How does a binder grip a helical surface where opposite charges sit side by side? On this pilus assembly protein from Nocardiopsis, the site mixes glutamate, aspartate and arginine with small and nonpolar residues, so a side chain that suits one neighbor may repel the next. The binder is a nanobody. Every structure here is predicted, and every binding outcome is inferred from those predictions without measurement.

Target sequence: MFVMLLGILQYGLWAHAHHRAQAVATEALAAARAFGGSAGEGRSRGHALAEDLGGTVLRDVRVRVERGDATTSTRVDGTAISLVPGWNPSVSTTLSGPTEHVDGAAR

Starting nanobody: QVQLQESGGGLVQPGGSLRLSCAASGSTFRISTMGWYRQAPGKQRELVAAITRGGRTDYADSVKGRFTISRDNAKNTVYLQMNSLKPEDTAVYYCTAIPSAYSIRYWGQGTQVTVSS

Predicted starting complex, target first:
């Protein structure tokens, strides 16, 4: 009984952390792929969102961004809350999209 | 908004050091991220360093180990300690701030840093 309840709660915490990692990756990608964007801007926006969401659900956020000529990609890593002492459940997500070379604000 | 006031730029010899400061004023409620961009003549503006409200830092590869960013959350002030300066660090350095992930990025007027003999 208690082990099953603990497992359900632990999965829920991991899933919540994973959804936050996806949100961070989405924001980082949007900023990095935009016209005039950069890998640095993507990392900056990703970390800003991680700060806005708070550090309790998703900890130790790391944002990697690569802005290529055709494709921009992001990877977000972090740690979910663990109900098991000594265990650090990880989350990771990677998103990519086309690199913009035309000013979207002017359109 | 947010107004950003830079100070600390100037002319320095190669290998020298400078410390840039930037104070934010106006609507400065819990600024999420502050940092520095630079733009050399004929080049695109690039991120130099950024620091979150929680203290997480990010550096351009070209400045890692030489530059250190820090911030004072009570004063909404960011600092950039630039050591071992090289001529390629010559640029206009812009202070920046993002109050939240979805806000616009605010910019200072820029301060010239020139590294020359």
């Amino acid at each position: 009984m208690f082990v099953m309840l603990l497992g359900i709660l632990q999965y829920g915490l991991w899933a919540h952390a994973h959804h936050r990692a996806q949100a961070v990756a989405t924001e980082a990608l949007a900023a990095a792929r935009a016209f005039g964007g950069s890998a640095g801007e993507g990392r900056s926006r990703g970390h800003a969102l991680a700060e806005d969401l708070g550090g309790t659900v998703l900890r130790d956020v790391r944002v990697r961004v690569e802005r290529g000529d055709a494709t921009t990609s992001t990877r977000v890593d972090g740690t979910a809350i663990s109900l098991v002492p000594g265990w650090n459940p990880s989350v990771s997500t990677t998103l990519s999209g086309p690199t913009e070379h035309v000013d979207g604000a002017a359109r | 908004q947010v107004q950003l006031q830079e100070s600390g730029g100037g002319l320095v010899q190669p290998g020298g050091s400078l410390r840039l400061s930037c104070a934010a004023s106006g609507s400065t409620f819990r600024i999420s991220t502050m940092g520095w961009y630079r733009q050399a003549p004929g080049k695109q503006r690039e991120l130099v360093a950024a620091i979150t409200r929680g203290g997480r830092t990010d550096y351009a590869d070209s400045v890692k180990g030489r530059f250190t960013i820090s911030r004072d959350n009570a004063k909404n002030t960011v600092y950039l300690q630039m050591n071992s300066l090289k001529p390629e660090d010559t640029a206009v350095y812009y202070c920046t701030a993002i109050p939240s992930a979805y806000s616009i990025r605010y910019w200072g007027q820029g301060t010239q840093v020139t590294v020359s003999s």

Residues are numbered sequentially along each chain, not by an antibody scheme. All substitutions are in the binder. Each mutant is built on and compared with the working design, the best one so far.

## Mutant 1: G54H and R105H

True or false: G54H in CDR2, together with R105H in CDR3, strengthens predicted binding.

Result: False; predicted binding is far weaker. In the starting design, the backbone of G54 hydrogen-bonds to target E51, while R105 forms a salt bridge with target E41 and a hydrogen bond with S44. The mutant has no reliable docked arrangement. Histidine adds bulk at 54 and is mostly uncharged at 105, and either could be responsible.

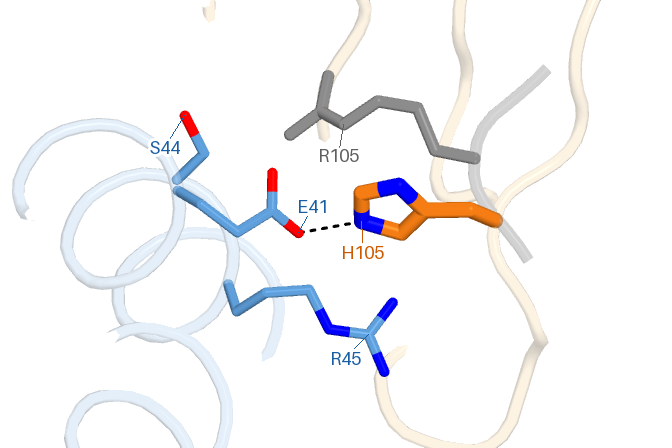
R105H near target E41, S44 and R45, with the old side chain in gray, the new one in orange and target residues in blue. In every panel, a dashed line is a polar contact in that particular model; a bond that most other predictions lack is treated as absent in the text.

## Mutant 2: Y102K

Does Y102K, in CDR3, make the modelled binder stick better?

Result: No, it makes predicted binding much worse. Y102 rests against target E27 and L49, but with lysine the complex cannot be modelled with confidence. A positive charge may be unwelcome so near target R45 and the nonpolar L49.

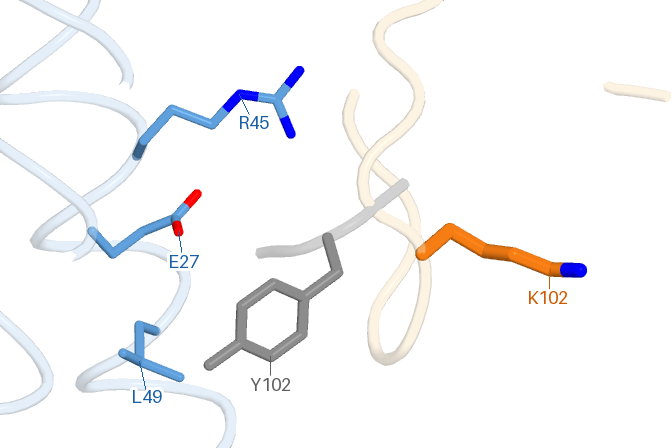
Y102K overlaid on the earlier pose, with target E27, R45 and L49.

## Mutant 3: S103Y

Does S103Y, in CDR3, weaken or strengthen predicted binding?

Result: It weakens it greatly. S103 hydrogen-bonds to target R45 through its backbone, and the mutant finds no convincing binding position. Tyrosine has the same backbone groups, so the likelier problem is a ring too large for the loop to accommodate.

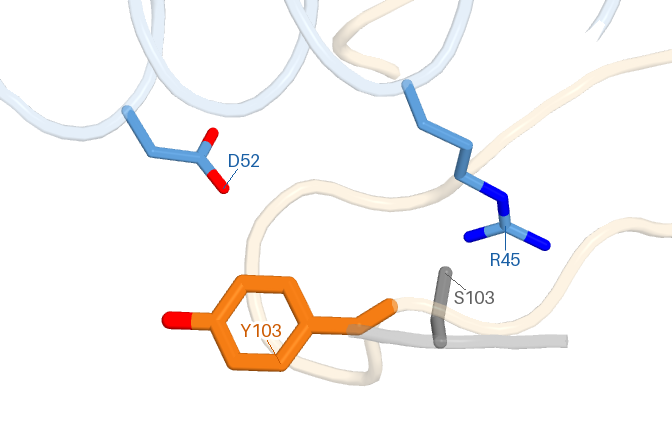
S103Y overlaid on the earlier pose, with target R45 and D52.

## Mutant 4: R56Y and I104V

A colleague expects R56Y in CDR2, with I104V in CDR3, to bind more poorly. Does the prediction agree?

Result: No, predicted binding is far stronger. R56 lies against target H47 and hydrogen-bonds to the backbone of V61, whereas Y56 spreads across R43, S44 and H47. A neutral ring plausibly suits this patch better than a positive charge beside R43. I104 only grazes target R45, and V104 makes no lasting contact.

Elsewhere, binder T52 gains packing on target A48, and binder R53 a salt bridge with target D52. Binder S32 and A101 let go of A48, and A101 loses its backbone bond to R45. The substitutions arrive together, so neither takes sole credit. Both enter the working design.

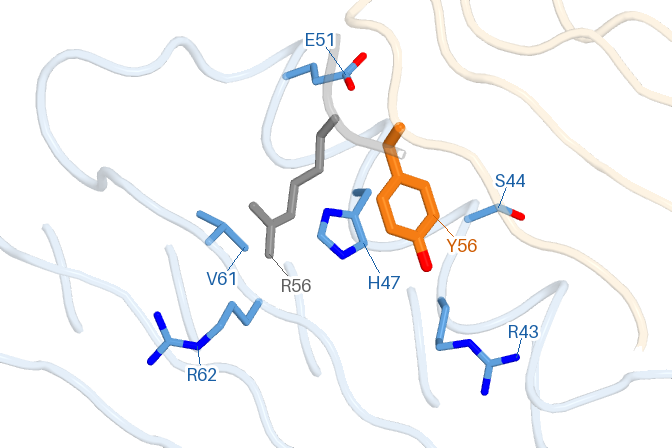
R56Y with target R43, S44, H47, E51, V61 and R62.

## Mutant 5: A101L

Statement: A101L, in CDR3, would impair predicted recognition of the target. True?

Result: Not true; predicted recognition stays steady. A101 has no persistent contact in the working design, and leucine reaches target L49. Binder R105 also loses its close approach to the like-charged target R45. Both changes look helpful, so the contacts do not explain the lack of gain. Alanine stays.

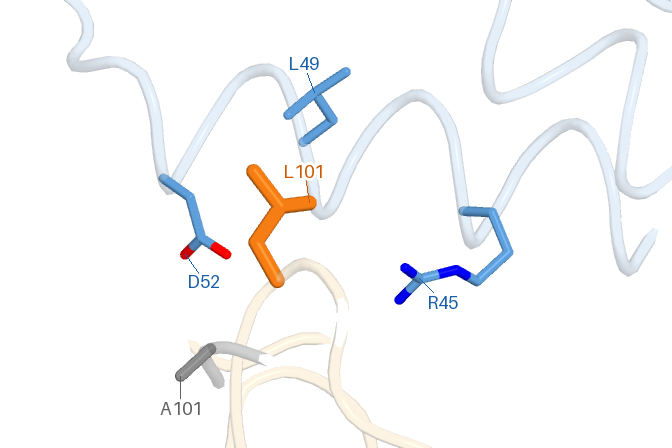
A101L with target R45, L49 and D52.

## Mutant 6: R53N and Y56H

True or false: R53N and Y56H, both in CDR2, improve predicted binding.

Result: False; predicted binding gets weaker. Binder R53 pairs with target D52, while neutral N53 merely brushes E51. H56 packs against and hydrogen-bonds to target H47, but gives up tyrosine's hold on R43 and S44. Binder T52 also leaves A48. New contacts from binder A101 to R45, A48 and L49 apparently fail to compensate, and this pair alone cannot apportion the loss.

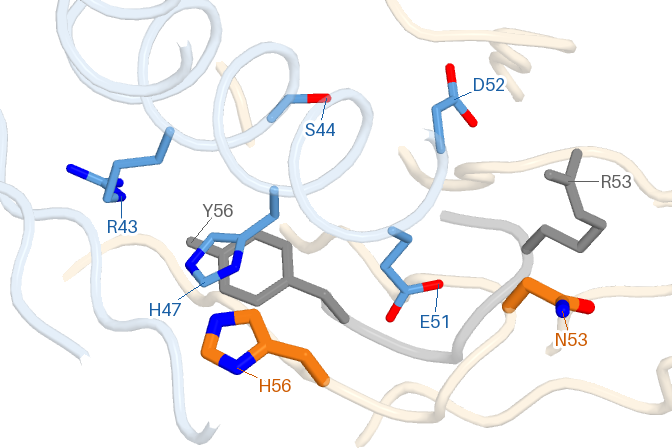
Y56H and R53N with target R43, S44, H47, E51 and D52.

## Mutant 7: Y56S

Would Y56S give a tighter predicted grip?

Result: No, predicted binding is much worse. Serine keeps a hydroxyl but holds none of the ring's contacts with target R43, S44 and H47. The binder shifts, losing the T52 contact with target A48 and the R53 salt bridge, while S32 and A101 regain their starting contacts. The broad face of tyrosine seems to help seat CDR2.

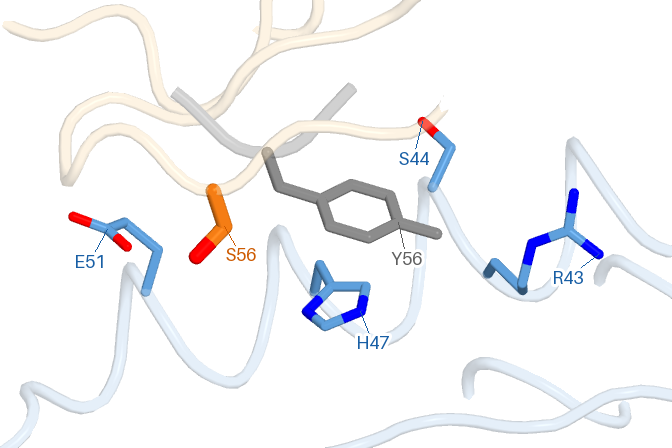
Y56S with target R43, S44, H47 and E51.

## Mutant 8: G54T

Is G54T expected to weaken or strengthen binding?

Result: It weakens predicted binding. Threonine packs on target E51 and hydrogen-bonds to it, replacing glycine's backbone bond, and binder S32, A101 and Y102 gain packing too. Within CDR2, however, T52 loses target A48, R53 loses D52 and Y56 loses R43. Glycine may allow a loop shape that a side chain disturbs.

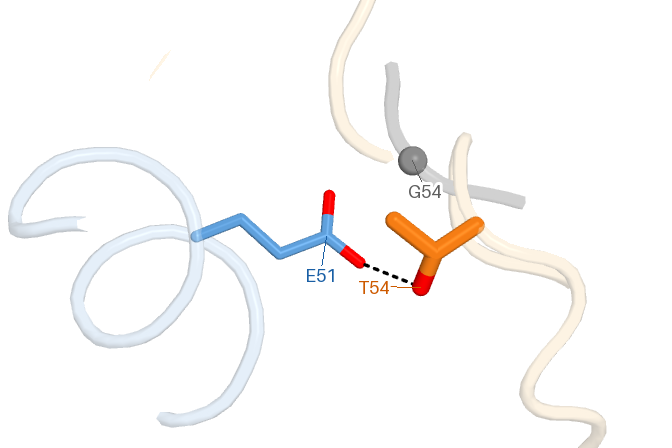
G54T beside target E51.

## Mutant 9: Y56H

Is a colleague right to think that Y56H alone lowers predicted affinity?

Result: Yes, predicted affinity falls by a wide margin. Histidine again engages target H47 while abandoning R43 and S44, despite added contacts from binder A101. The smaller ring appears unable to cover the patch. This substitution suffices to explain the loss in mutant 6, though the contacts do not show why that pair suffers less.

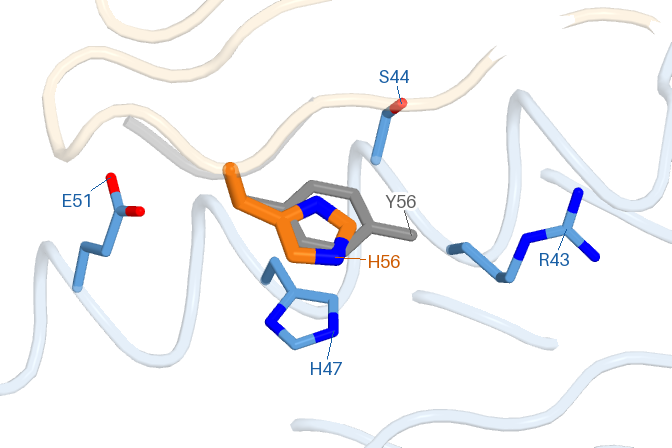
Y56H with target R43, S44, H47 and E51.

## Mutant 10: G54Q

Statement: G54Q would impair modelled recognition. True?

Result: True, predicted recognition is impaired. Glutamine keeps the backbone bond to target E51 and adds packing there, and binder A101 gains contacts. Yet binder T52 comes off target A48, and Y56 comes off R43 and S44. As with threonine, a side chain at 54 seems to cost its neighbors more than it contributes.

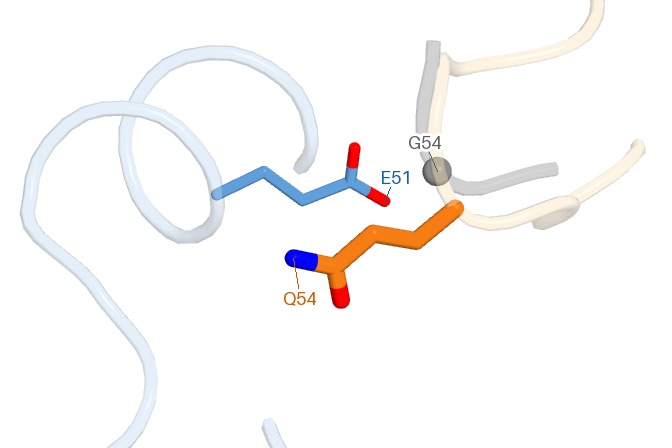
G54Q beside target E51.

## Mutant 11: T52Y and D58E

True or false: T52Y with D58E, both in CDR2, strengthens predicted binding.

Result: False; predicted binding weakens. Binder T52 packs on target A48 and hydrogen-bonds to E51, whereas Y52 leans on H47 instead. E58 preserves the packing and salt bridge that D58 makes with target R43.

The binder shifts. Its S32 and R53 find new contacts, but framework L47 leaves target G40, Y56 leaves R43, and the R53 salt bridge breaks. Bulk at 52 is the likelier cause, although neither substitution is tested alone.

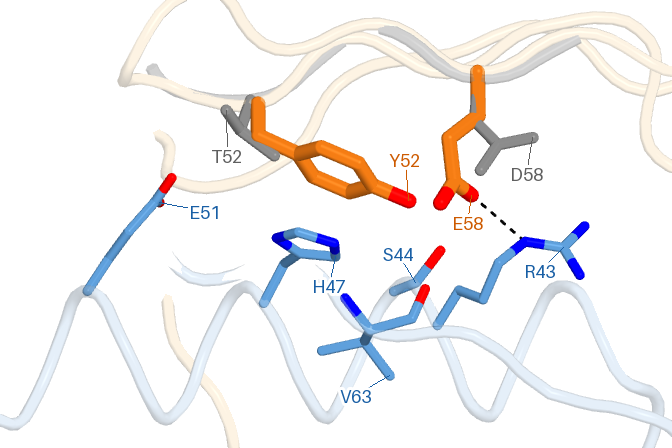
T52Y and D58E, with the old binder overlaid on the new pose, beside target R43, S44, H47, E51 and V63.

## Mutant 12: R105K

Does R105K make the binder stick better in the model?

Result: Yes, it improves predicted binding. Arginine forms a salt bridge with target E41 but also sits close to the positive target R45. Lysine keeps the bridge without that close approach. Binder Y102 gains packing on E27, and S103 a backbone bond to R45. Less repulsion may contribute, but mutant 5 relieves it without benefit, so the way CDR3 settles probably matters too. K105 joins the working design.

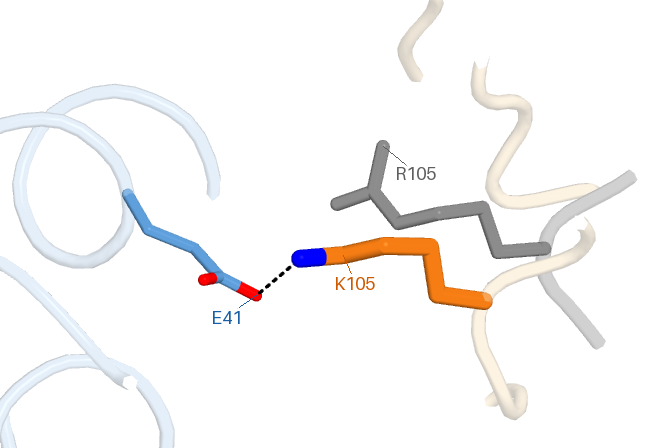
R105K beside target E41.

## Mutant 13: A101L

With K105 in place, does A101L weaken or strengthen predicted binding?

Result: Neither; predicted binding is steady. This time alanine touches target L49 and leucine has no lasting contact, while binder S103 loses its bond to R45. Leucine is neutral in both backgrounds, suggesting that packing here counts for little. Alanine is retained.

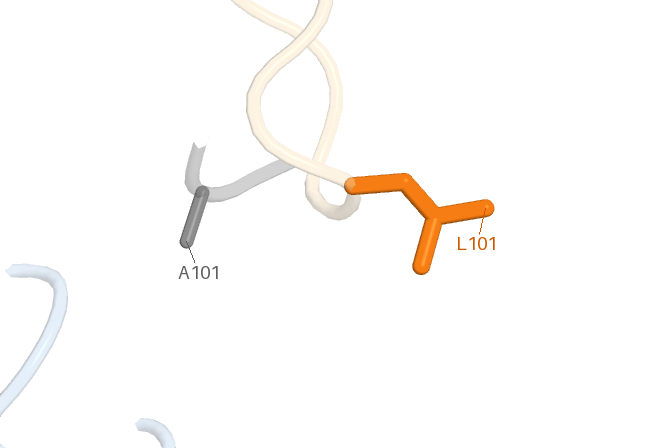
A101L, with the old binder overlaid on the new pose and no target residue near enough to draw.

## Mutant 14: Y102S

A colleague suspects that Y102S binds more poorly. Does the model bear that out?

Result: No, predicted binding is comparable. Tyrosine's packing on target E27 and L49 disappears, and serine only skims R45. Binder S103 loses its bond to R45, while S32 and T33 in CDR1 form new ones, perhaps compensating. The ring is dispensable here, which suggests that mutant 2 suffers from adding lysine, although the backgrounds differ. The working design keeps Y102.

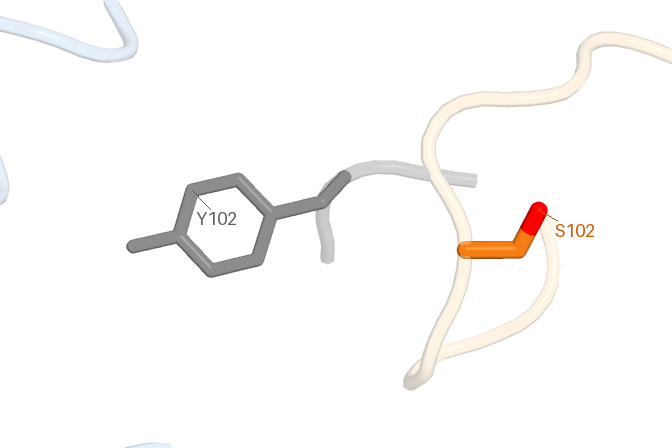
Y102S, with the old binder overlaid on the new pose and no target residue near enough to draw.

## Mutant 15: A101F

Statement: A101F would impair predicted recognition. True?

Result: Not true; predicted recognition is about the same. Phenylalanine lies against target D52 in place of alanine's contact with L49. Binder R53 loses its salt bridge to D52, Y102 its packing on E27, and S103 its bond to R45. These contacts may be peripheral, and position 101 again tolerates bulk without reward. The substitution is not kept.

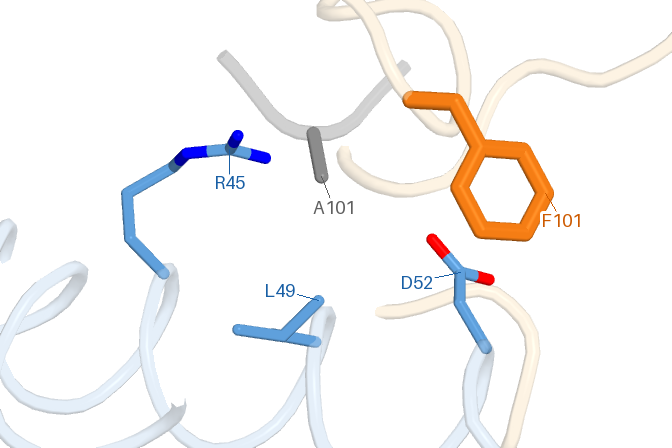
A101F with target R45, L49 and D52.

## Mutant 16: T33L

True or false: T33L, in CDR1, strengthens predicted binding.

Result: True, predicted binding improves. Threonine scarcely reaches target S44 and A48, while leucine packs against S44 and R45. Its longer nonpolar side chain probably fills a gap along the helix, since even arginine offers a hydrocarbon stem to lean on. Binder S32 gains a hydrogen bond to target D52, Y37 packs on E41 and T52 on H47, although S103 loses its bond to R45. L33 is carried forward.

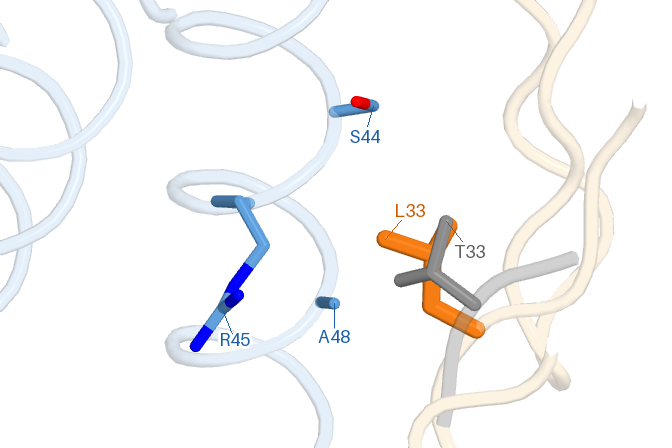
T33L with target S44, R45 and A48.

## Mutant 17: I98F

Would I98F, in CDR3, tighten the modelled complex?

Result: No, predicted binding stays roughly where it was. Both side chains pack on target R45, and binder A101 loses a backbone bond to D52. Either nonpolar shape appears adequate, and isoleucine remains.

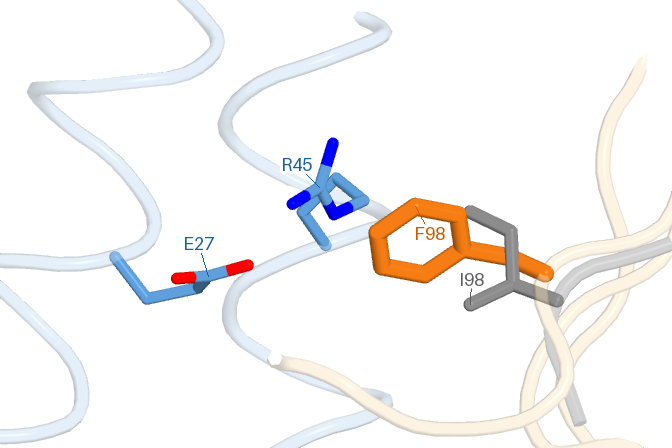
I98F with target E27 and R45.

## Mutant 18: T52R and S100F

Does T52R in CDR2, combined with S100F in CDR3, weaken or strengthen predicted binding?

Result: It weakens predicted binding severely. Binder T52 nestles against target H47, A48 and E51 and hydrogen-bonds to E51, while S100 hardly meets D52. The mutant yields no trustworthy complex. Arginine could in principle pair with E51 but may be too long for this spot, and phenylalanine at 100 could equally be at fault.

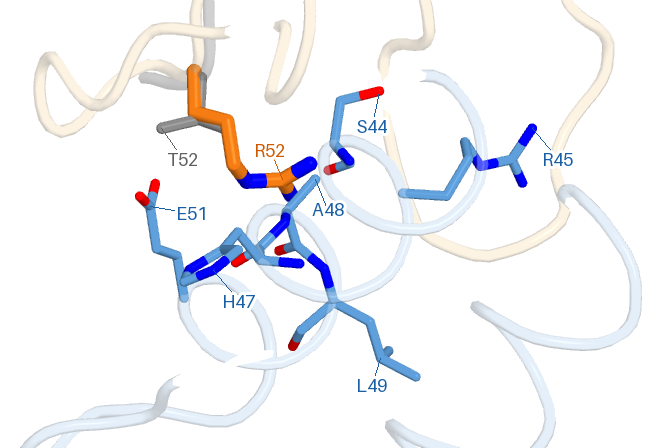
T52R overlaid on the earlier pose, with target S44, R45, H47, A48, L49 and E51.

## What the target asks of a binder

The best design is mutant 16, which carries T33L, R56Y, I104V and R105K. It has a confidently modelled interface and is predicted to bind far better than the starting nanobody.

Final sequence: QVQLQESGGGLVQPGGSLRLSCAASGSTFRISLMGWYRQAPGKQRELVAAITRGGYTDYADSVKGRFTISRDNAKNTVYLQMNSLKPEDTAVYYCTAIPSAYSVKYWGQGTQVTVSS

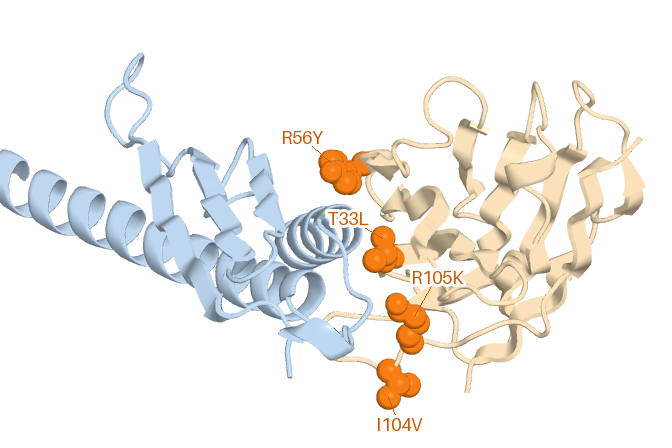
The final complex, with the target in pale blue, the binder in pale orange and side chains that differ from the start as orange spheres.

The predictions favor covering the target's helical face with uncharged side chains of the right size: tyrosine at binder position 56 across R43, S44 and H47, leucine at 33 against S44 and R45, and isoleucine or phenylalanine at 98 on R45. Around target E51, they favor a compact threonine at 52 and glycine at 54.

Charge pairs complete the modelled interface, with binder D58 meeting target R43 and lysine preferred to arginine at 105 opposite E41. Framework Y37 and L47 also rest on the target around G40 and E41, though neither is varied. Position 101 accepts larger nonpolar residues without gain, and 102 accepts serine.

The predictions argue against shrinking Y56, adding a side chain at 54, and placing lysine at 102 or tyrosine at 103. Large residues at 52 are also suspect, though they appear only in double mutants. On this surface, an added contact tends to be favored only when the binder's hold on the helix around it survives.